# Fitting an antibody to a DUF4426 domain-containing protein

A protein surface that mixes hydrophobic side chains with charged ones poses two problems at once. A binder must shield the hydrophobic groups from water, yet supply a new partner for any charge it buries. Here an antibody Fv faces such a surface on a DUF4426 domain-containing protein from Porticoccaceae. All structures and outcomes below are computed predictions, not laboratory measurements.

Target sequence: MKNKANWSCLGLLIAALWSAHGAWAEDRPFREFGDYRVYYSAFNSSFVDPDIAATYEIVRGRDRGLINIAVVPMGTMGGRPAQVSGHVSNIFAQRQKLDFFEVREGDAVYYLAPFRFEHEDSLTFNVTVKPAPDLPSYTLSFQKTFYRDR

Starting Fv: VH: QVQLVQSGGGVVQPRRSLRLSCAASGFTFSSYNMHWVRQAPGKGLEWVAVIRYIRGSTYYADSVKGRFTVSRDNSKNTLYLQMNSLRAEDTSVYYCAREQRSSPGFFRFGTYLDTWGQGTLVTVSS VL: QPVLTQPPSASGSPGQRVTISCSGSSSNFGDFGVNWYQQLPGTAPKLLIYSNNKRPSGVPDRFSGSKSGTSASLAISGLQSEDEAVYYCAALVPGEDDYFVFGGGTKLTVL

Folding the sequences together gives this model.
Amino acid sequence: MKNKANWSCLGLLIAALWSAHGAWAEDRPFREFGDYRVYYSAFNSSFVDPDIAATYEIVRGRDRGLINIAVVPMGTMGGRPAQVSGHVSNIFAQRQKLDFFEVREGDAVYYLAPFRFEHEDSLTFNVTVKPAPDLPSYTLSFQKTFYRDR
Amino acid sequence: QVQLVQSGGGVVQPRRSLRLSCAASGFTFSSYNMHWVRQAPGKGLEWVAVIRYIRGSTYYADSVKGRFTVSRDNSKNTLYLQMNSLRAEDTSVYYCAREQRSSPGFFRFGTYLDTWGQGTLVTVSS
Amino acid sequence: QPVLTQPPSASGSPGQRVTISCSGSSSNFGDFGVNWYQQLPGTAPKLLIYSNNKRPSGVPDRFSGSKSGTSASLAISGLQSEDEAVYYCAALVPGEDDYFVFGGGTKLTVL
Repeated sequence: MKNKANWSCLGLLIAALWSAHGAWAEDRPFREFGDYRVYYSAFNSSFVDPDIAATYEIVRGRDRGLINIAVVPMGTMGGRPAQVSGHVSNIFAQRQKLDFFEVREGDAVYYLAPFRFEHEDSLTFNVTVKPAPDLPSYTLSFQKTFYRDR
Repeated sequence: QVQLVQSGGGVVQPRRSLRLSCAASGFTFSSYNMHWVRQAPGKGLEWVAVIRYIRGSTYYADSVKGRFTVSRDNSKNTLYLQMNSLRAEDTSVYYCAREQRSSPGFFRFGTYLDTWGQGTLVTVSS
Repeated sequence: QPVLTQPPSASGSPGQRVTISCSGSSSNFGDFGVNWYQQLPGTAPKLLIYSNNKRPSGVPDRFSGSKSGTSASLAISGLQSEDEAVYYCAALVPGEDDYFVFGGGTKLTVL
């Protein structure tokens, strides 16, 4: 096992970075594209704050998930506006379009999209990010299994 | 230094009202969800209420719904608990507490109460 | 309504290791992290452990937490007389709206 203390020291994402401005945990997966890091995560909709869910009309439910994308310039701590699109598919290649909407928290910007899942559903996410109008698009993919009762 | 300083407790008769205050300093109060937690004499901790910062939504324990109102004044960095129709079983030390998260602000994984006020005793006695 | 069950008491001698258990009644117990609070006599609760096993700054590394399924544990190694306190586990519970649930507390006596 990698030494957790050494990896935790890479994260200058300490308690001060977990303020209301959208802290970035050092263990969150990311892909680098030019001068940007694109952080990605997918989770059950129950993990969303009730006020955010109400504000953005997010339906929280046991079979409802959200994907979060943050487009972060290198050397900065917060997400910036970008074009984000994609889809999610199950093992039978059945696809759902990811309808991303922008969420702002202070100066930081996140992109969320809802999706549905079945119990023990292995989903593959395909996301395209255009960080700025004058830059090319970047595509990333990842897989996660979801459990309806968790 | 993050700090919560409470005031407003005392001895009151049943069916009367009391308002507790919790003054915050050392952090951007308007960017945090805030909670009330109480502890009856010799008993454990009981969650009472939350007020959120984005929309100001509130939620209450069943034991206090309809009688207690949590509110905040961001211009004064102050959290309030208005307690109406007080009962003997409301006798407790009342704590205010700041919600913290180990994840981005919208994501609730790793939610905890990182800073607590000193506590304010409310005694409801006939 | 979920219930967090703790033993009402625990004891140990100075220098020993003691563990305090916390069992949740629902299958989603601790999905948002289990927290531990220390309450010294006559004081407000103080955060000891968050997100199952993480320590805030200023908490000695002899305090540790773990979670497996619907059970969580607080371990205190190198027990000291100042550790005599009540220890509470707690978790955020999702539902129609969110709220915290606390365990009943464990009174730790240092012998």

Residues are numbered sequentially along each chain, not by an antibody numbering scheme. Each round mutates the incumbent, the best design so far. The starting Fv has no reliably predicted position on the target, so its contacts are unknown.

## Round 1: Heavy-chain S103K

This mutation replaces a small CDR-H3 serine, whose partners are unknown, with a long, positively charged lysine. The predicted result is neutral. The binding mode remains unresolved, and the starting design stays the incumbent.

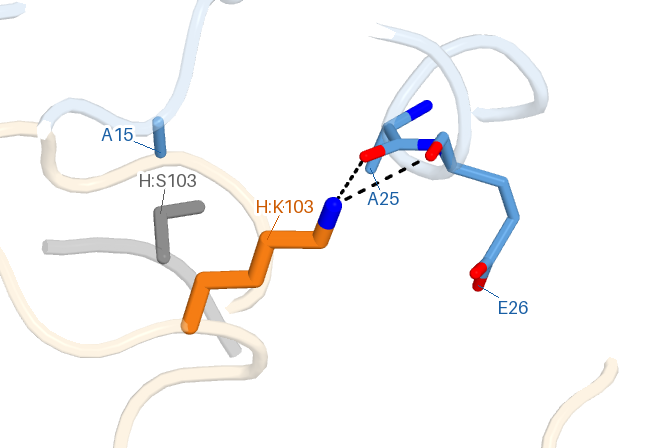
Heavy-chain S103K with target A15, A25 and E26, the old binder overlaid on the new pose; in close-ups the old side chain is gray, the new one orange and target residues blue. In every panel, a dashed line is a polar contact in that particular model; some don't hold up in repeat predictions, and the text doesn't count them.

## Round 2: Heavy-chain S102D

The neighboring serine, also unplaced, becomes a negatively charged aspartate. Incorporating S102D is not expected to alter affinity. The aspartate finds no consistent partner, which may explain why it matters little, and it is not kept.

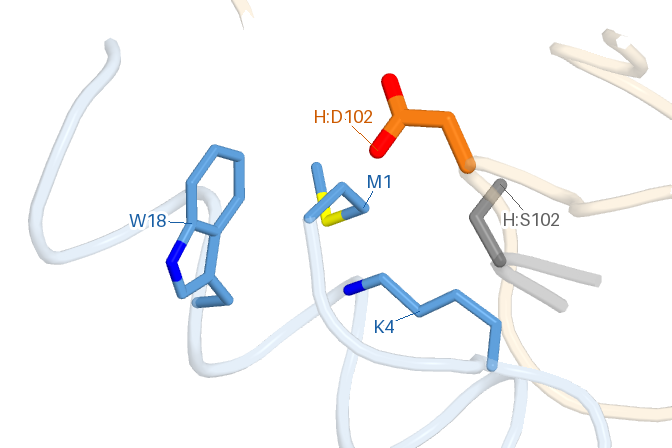
Heavy-chain S102D with target M1, K4 and W18.

## Round 3: Heavy-chain R101L and light-chain F32L

Leucine replaces both a CDR-H3 arginine and a CDR-L1 phenylalanine, neither with known contacts. Compared with the incumbent, the variant shows a loss of predicted affinity. With the complex still unresolved, contacts cannot explain the loss, and both mutations are dropped.

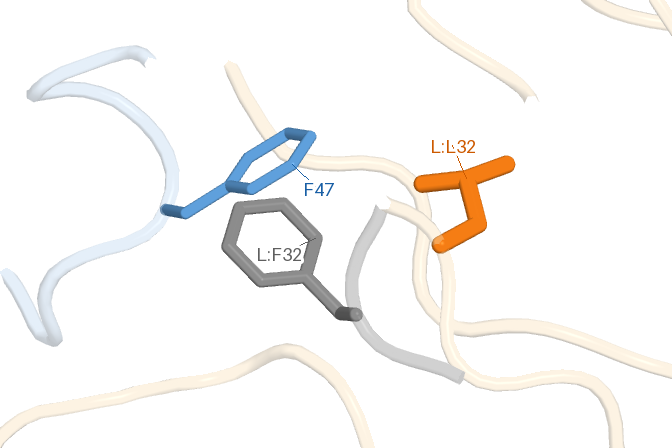
Light-chain F32L with target F47, the old binder overlaid on the new pose.

## Round 4: Heavy-chain Y53S

A CDR-H2 tyrosine with no assigned partner gives up its ring but keeps a hydroxyl group. The computed change is neutral. No dependable binding mode emerges, and the tyrosine stays.

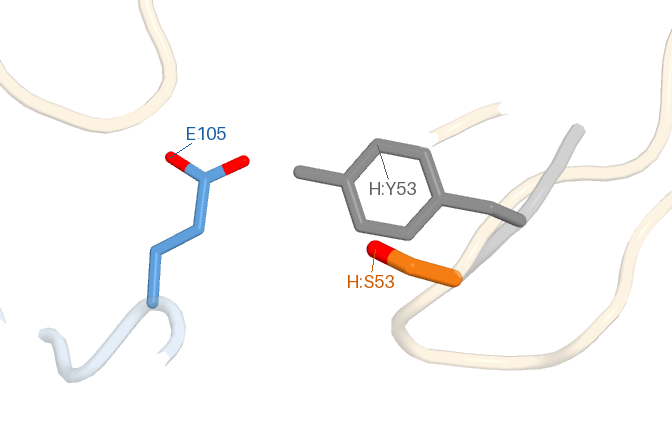
Heavy-chain Y53S with target E105.

## Round 5: Light-chain D97N

In CDR-L3, an aspartate of unknown role loses its charge while keeping nearly the same shape. This is predicted to leave affinity about where it was. The antibody's placement is still uncertain, and the incumbent stands.

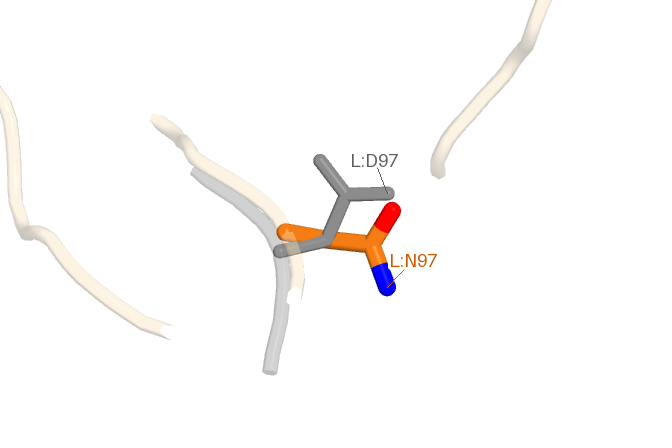
Light-chain D97N, with no target residue close enough to draw.

## Round 6: Heavy-chain S31R/F107Y

A CDR-H1 serine becomes arginine, and a CDR-H3 phenylalanine gains a hydroxyl group. Neither original residue has defined contacts. Against the incumbent, modelled affinity is essentially unchanged.

Heavy-chain R31 has no regular partner, while Y107 lies against target F43 and F47. Aromatic rings suit such neighbors, but the original phenylalanine already offers one. Neither mutation is retained.

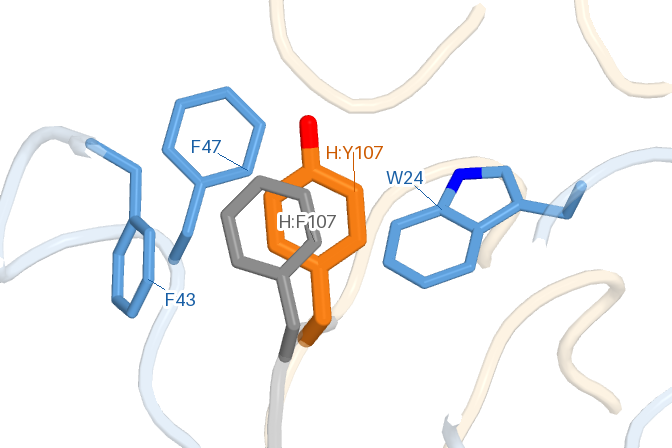
Heavy-chain F107Y with target W24, F43 and F47.

## Round 7: Heavy-chain R108Y and light-chain D31E

A CDR-H3 arginine becomes aromatic, and a CDR-L1 aspartate lengthens by a methylene group. Both begin without known partners. In the prediction, the pair makes little difference.

Heavy-chain Y108 grazes target S41 and F47, and light-chain E31 brushes target F47. Such glancing contacts probably bury little surface. The incumbent is unchanged.

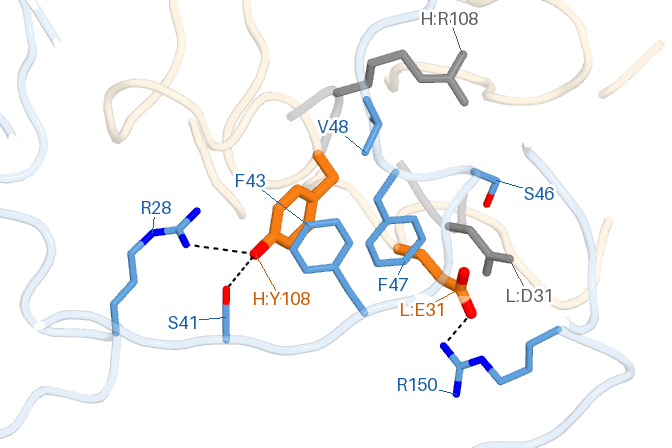
Heavy-chain R108Y and light-chain D31E with target residues including S41, F43, S46 and F47.

## Round 8: Heavy-chain N33F/S102E

Phenylalanine replaces a CDR-H1 asparagine, and glutamate replaces a CDR-H3 serine, both previously unplaced. Incorporating the pair is expected to reduce affinity.

No reliable structure shows why. Aspartate was tolerated at position 102, which casts some suspicion on N33F, but neither mutation is tested alone. Both are discarded.

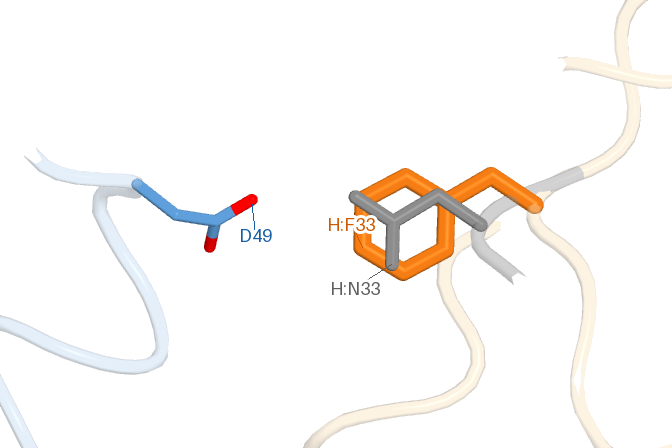
Heavy-chain N33F with target D49.

## Round 9: Heavy-chain R55G/R101L

Two arginines without assigned contacts are removed, one from CDR-H2 and one from CDR-H3. The variant has lower predicted affinity than the incumbent and is set aside.

The binding mode is again unresolved. R101L has now appeared in two setbacks, although each time with a companion that could be responsible.

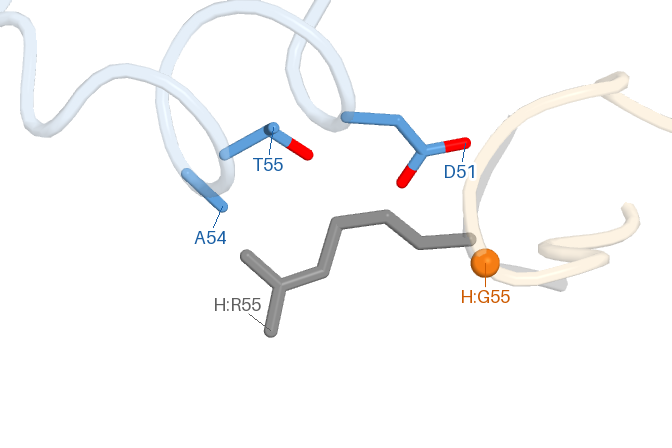
Heavy-chain R55G with target D51, A54 and T55.

## Round 10: Heavy-chain F106W/Y112P

In CDR-H3, a phenylalanine grows into tryptophan and a tyrosine becomes proline, which restricts the backbone. Neither old residue has established contacts. The predicted result is a large improvement, and this variant becomes the incumbent.

Heavy-chain W106 nestles among target F43, I52, N68, V103, Y110 and L112, and its backbone hydrogen-bonds to that of target D49. The broad indole ring plausibly anchors the loop in this mostly hydrophobic pocket. Heavy-chain P112 makes no lasting contact but could help shape the loop, so the credit cannot be divided.

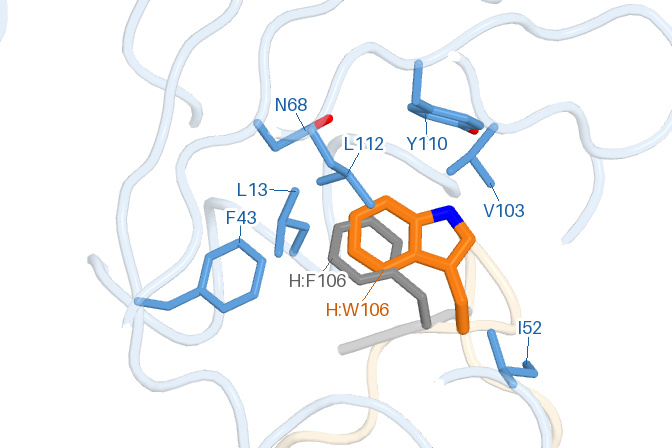
Heavy-chain F106W with target F43, I52, N68, V103, Y110 and L112.

## Round 11: Heavy-chain S103K

Lysine is tried again in the new incumbent, where the serine lightly touches target C9 and L10. The mutation is not predicted to change affinity appreciably. The lysine has no persistent partner, suggesting that those light contacts matter little. Serine stays.

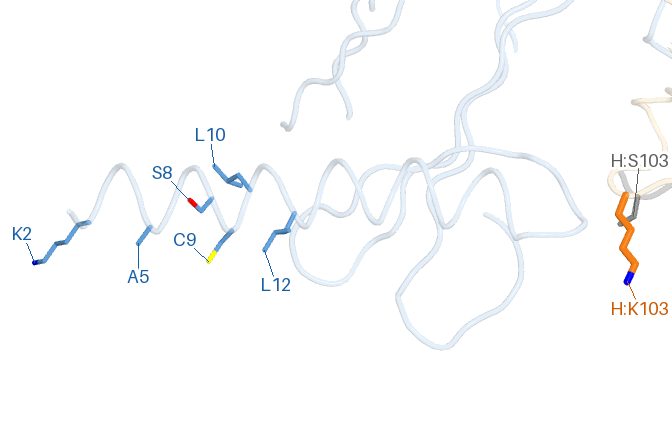
Heavy-chain S103K with target residues including S8, C9, L10 and L12.

## Round 12: Heavy-chain S103R and light-chain Y50G

The same serine, at the edge of target C9 and L10, becomes arginine. A light-chain framework tyrosine that does not regularly touch the target becomes glycine. Relative to the incumbent, computed affinity falls, and the pair is rejected.

Heavy-chain R103 meets target H21, light-chain G50 engages nothing, and the antibody shifts. New interactions include a salt bridge between heavy-chain R52 and target D49. However, heavy-chain N33 loses its hydrogen bond to target D49, while heavy-chain R52 and R55 lose packing with target D51 and A54, respectively.

Since lysine was tolerated at position 103, positive charge alone is an unlikely cause. Removing the tyrosine may deprive the loops of support, but that is untested.

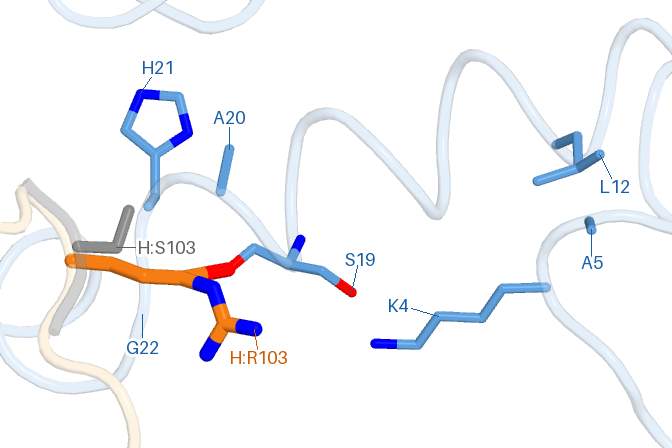
Heavy-chain S103R with target residues including A20, H21 and G22.

## Round 13: Heavy-chain R52V/R101D

In CDR-H2, R52 rests against target P50 and D51; in CDR-H3, R101 just reaches target E105. One becomes valine and the other reverses its charge. The predicted result is a severe setback.

The model can no longer place the antibody reliably. A reasonable inference is that removing two positive charges and adding a negative one suits these acidic neighbors poorly, although lost packing may also contribute. Both arginines stay.

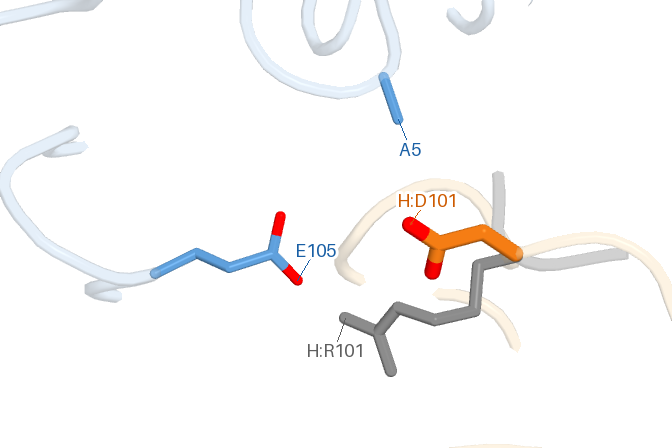
Heavy-chain R101D with target A5 and E105, the variant overlaid on the earlier design's pose.

## Round 14: Heavy-chain G105R

This CDR-H3 glycine hydrogen-bonds through its backbone to target E105. Incorporating arginine is predicted to boost affinity, and the variant becomes the incumbent.

Heavy-chain R105 preserves the backbone bond, lies along the glutamate and forms a salt bridge with it. As the antibody shifts, heavy-chain W106 gains packing and a backbone hydrogen bond with target E105, and heavy-chain R55 forms a salt bridge with target D51. Some contacts with target D49 and D51 are lost. This single mutation accounts for the gain, probably by engaging the glutamate more fully.

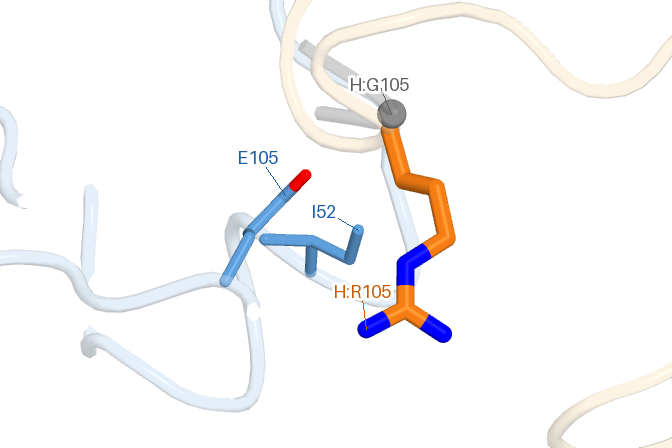
Heavy-chain G105R with target I52 and E105.

## Round 15: Heavy-chain I54G/W106F

In CDR-H2, I54 leans against target D51, while W106 in CDR-H3 occupies the hydrophobic pocket and touches target E105. Both side chains shrink. Compared with the incumbent, the variant loses predicted affinity and is not kept.

Heavy-chain F106 retains the backbone hydrogen bonds and most pocket neighbors, but no longer packs against target V103 or E105. Heavy-chain G54 falls out of contact, and heavy-chain R55 loses packing with target D51. A less complete fit at either site could explain the decline.

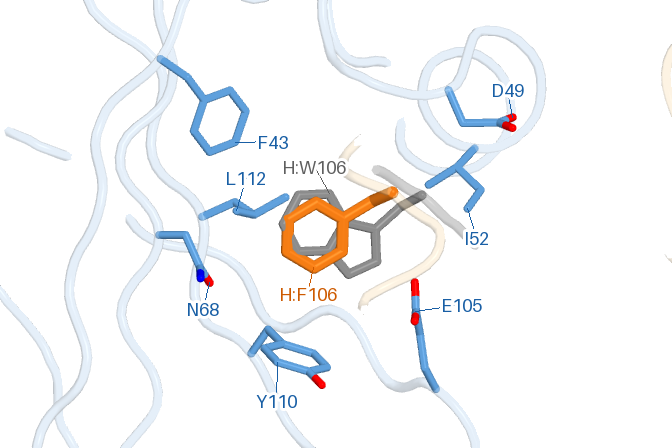
Heavy-chain W106F with target F43, D49, I52, N68, E105, Y110 and L112.

## Round 16: Heavy-chain F109G and light-chain G33Y

CDR-H3 loses a phenylalanine that lies against target F47, and a CDR-L1 glycine with no regular contact becomes tyrosine. The computed outcome is a large improvement, and both mutations are carried forward.

Light-chain Y33 contacts target W24 and F47, while heavy-chain G109 only skims F47. Removing one ring may make room for a better-placed one, though neither mutation is isolated. In CDR-H2, heavy-chain S57 gains a hydrogen bond to target D51, and Y59 settles against target P50. Heavy-chain R55 exchanges its salt bridge with target D51 for a backbone hydrogen bond.

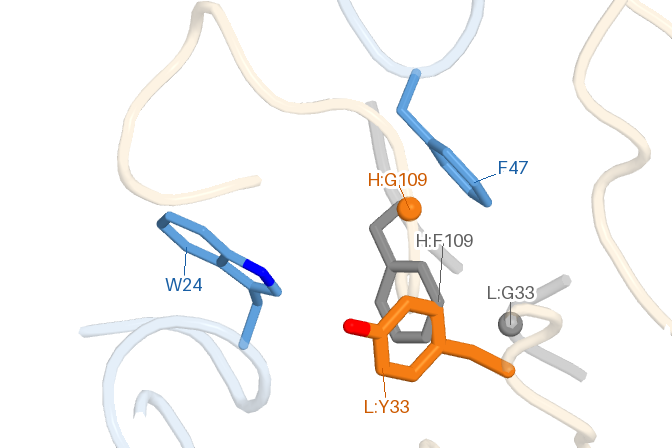
Light-chain G33Y and heavy-chain F109G with target W24 and F47.

## The resulting design

The best design carries heavy-chain G105R/F106W/F109G/Y112P and light-chain G33Y. It is predicted to bind far better than the starting Fv, and its interface is modelled with confidence.

Final Fv: VH: QVQLVQSGGGVVQPRRSLRLSCAASGFTFSSYNMHWVRQAPGKGLEWVAVIRYIRGSTYYADSVKGRFTVSRDNSKNTLYLQMNSLRAEDTSVYYCAREQRSSPRWFRGGTPLDTWGQGTLVTVSS VL: QPVLTQPPSASGSPGQRVTISCSGSSSNFGDFYVNWYQQLPGTAPKLLIYSNNKRPSGVPDRFSGSKSGTSASLAISGLQSEDEAVYYCAALVPGEDDYFVFGGGTKLTVL

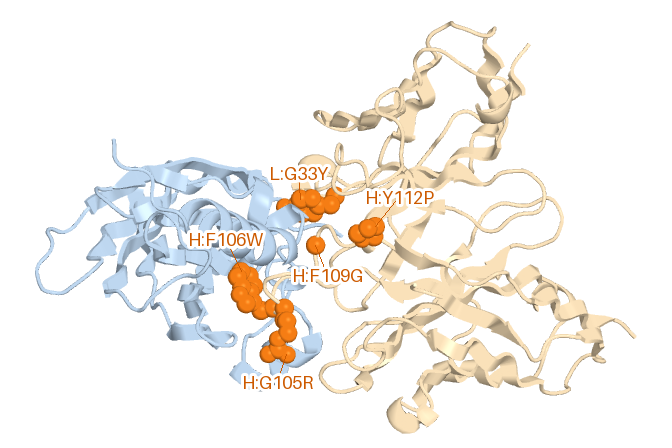
The final complex, with the target pale blue, the binder pale orange and side chains that differ from the start as orange spheres.

## What this target wants from a binder

The predictions favor a large aromatic anchor, here heavy-chain W106, among target F43, I52, N68, V103, Y110 and L112. Target W24 and F47 offer further hydrophobic surface, covered by heavy-chain F107 and light-chain Y33, with glycine at heavy-chain 109. Backbone hydrogen bonds from heavy-chain W106 and R108 to target D49 and F47 appear to hold the loop in register.

Around this core, the models favor basic and hydrogen-bonding side chains opposite the target's acids. Heavy-chain R52 pairs with target D49, and heavy-chain R55 and S57 engage target D51. Arginine is preferred to glycine at heavy-chain 105, where the final model retains packing and a backbone bond with target E105, though not the salt bridge. At the rim, light-chain K54 and D31 pair with target D27 and K144, respectively, an arrangement supported mainly by the final model.

The predictions argue against shrinking heavy-chain I54 and W106 together, and against removing heavy-chain R52 and R101, although these were tested only in combinations. They also give no reason to add charge at heavy-chain 102 or 103, where single substitutions bring no predicted gain.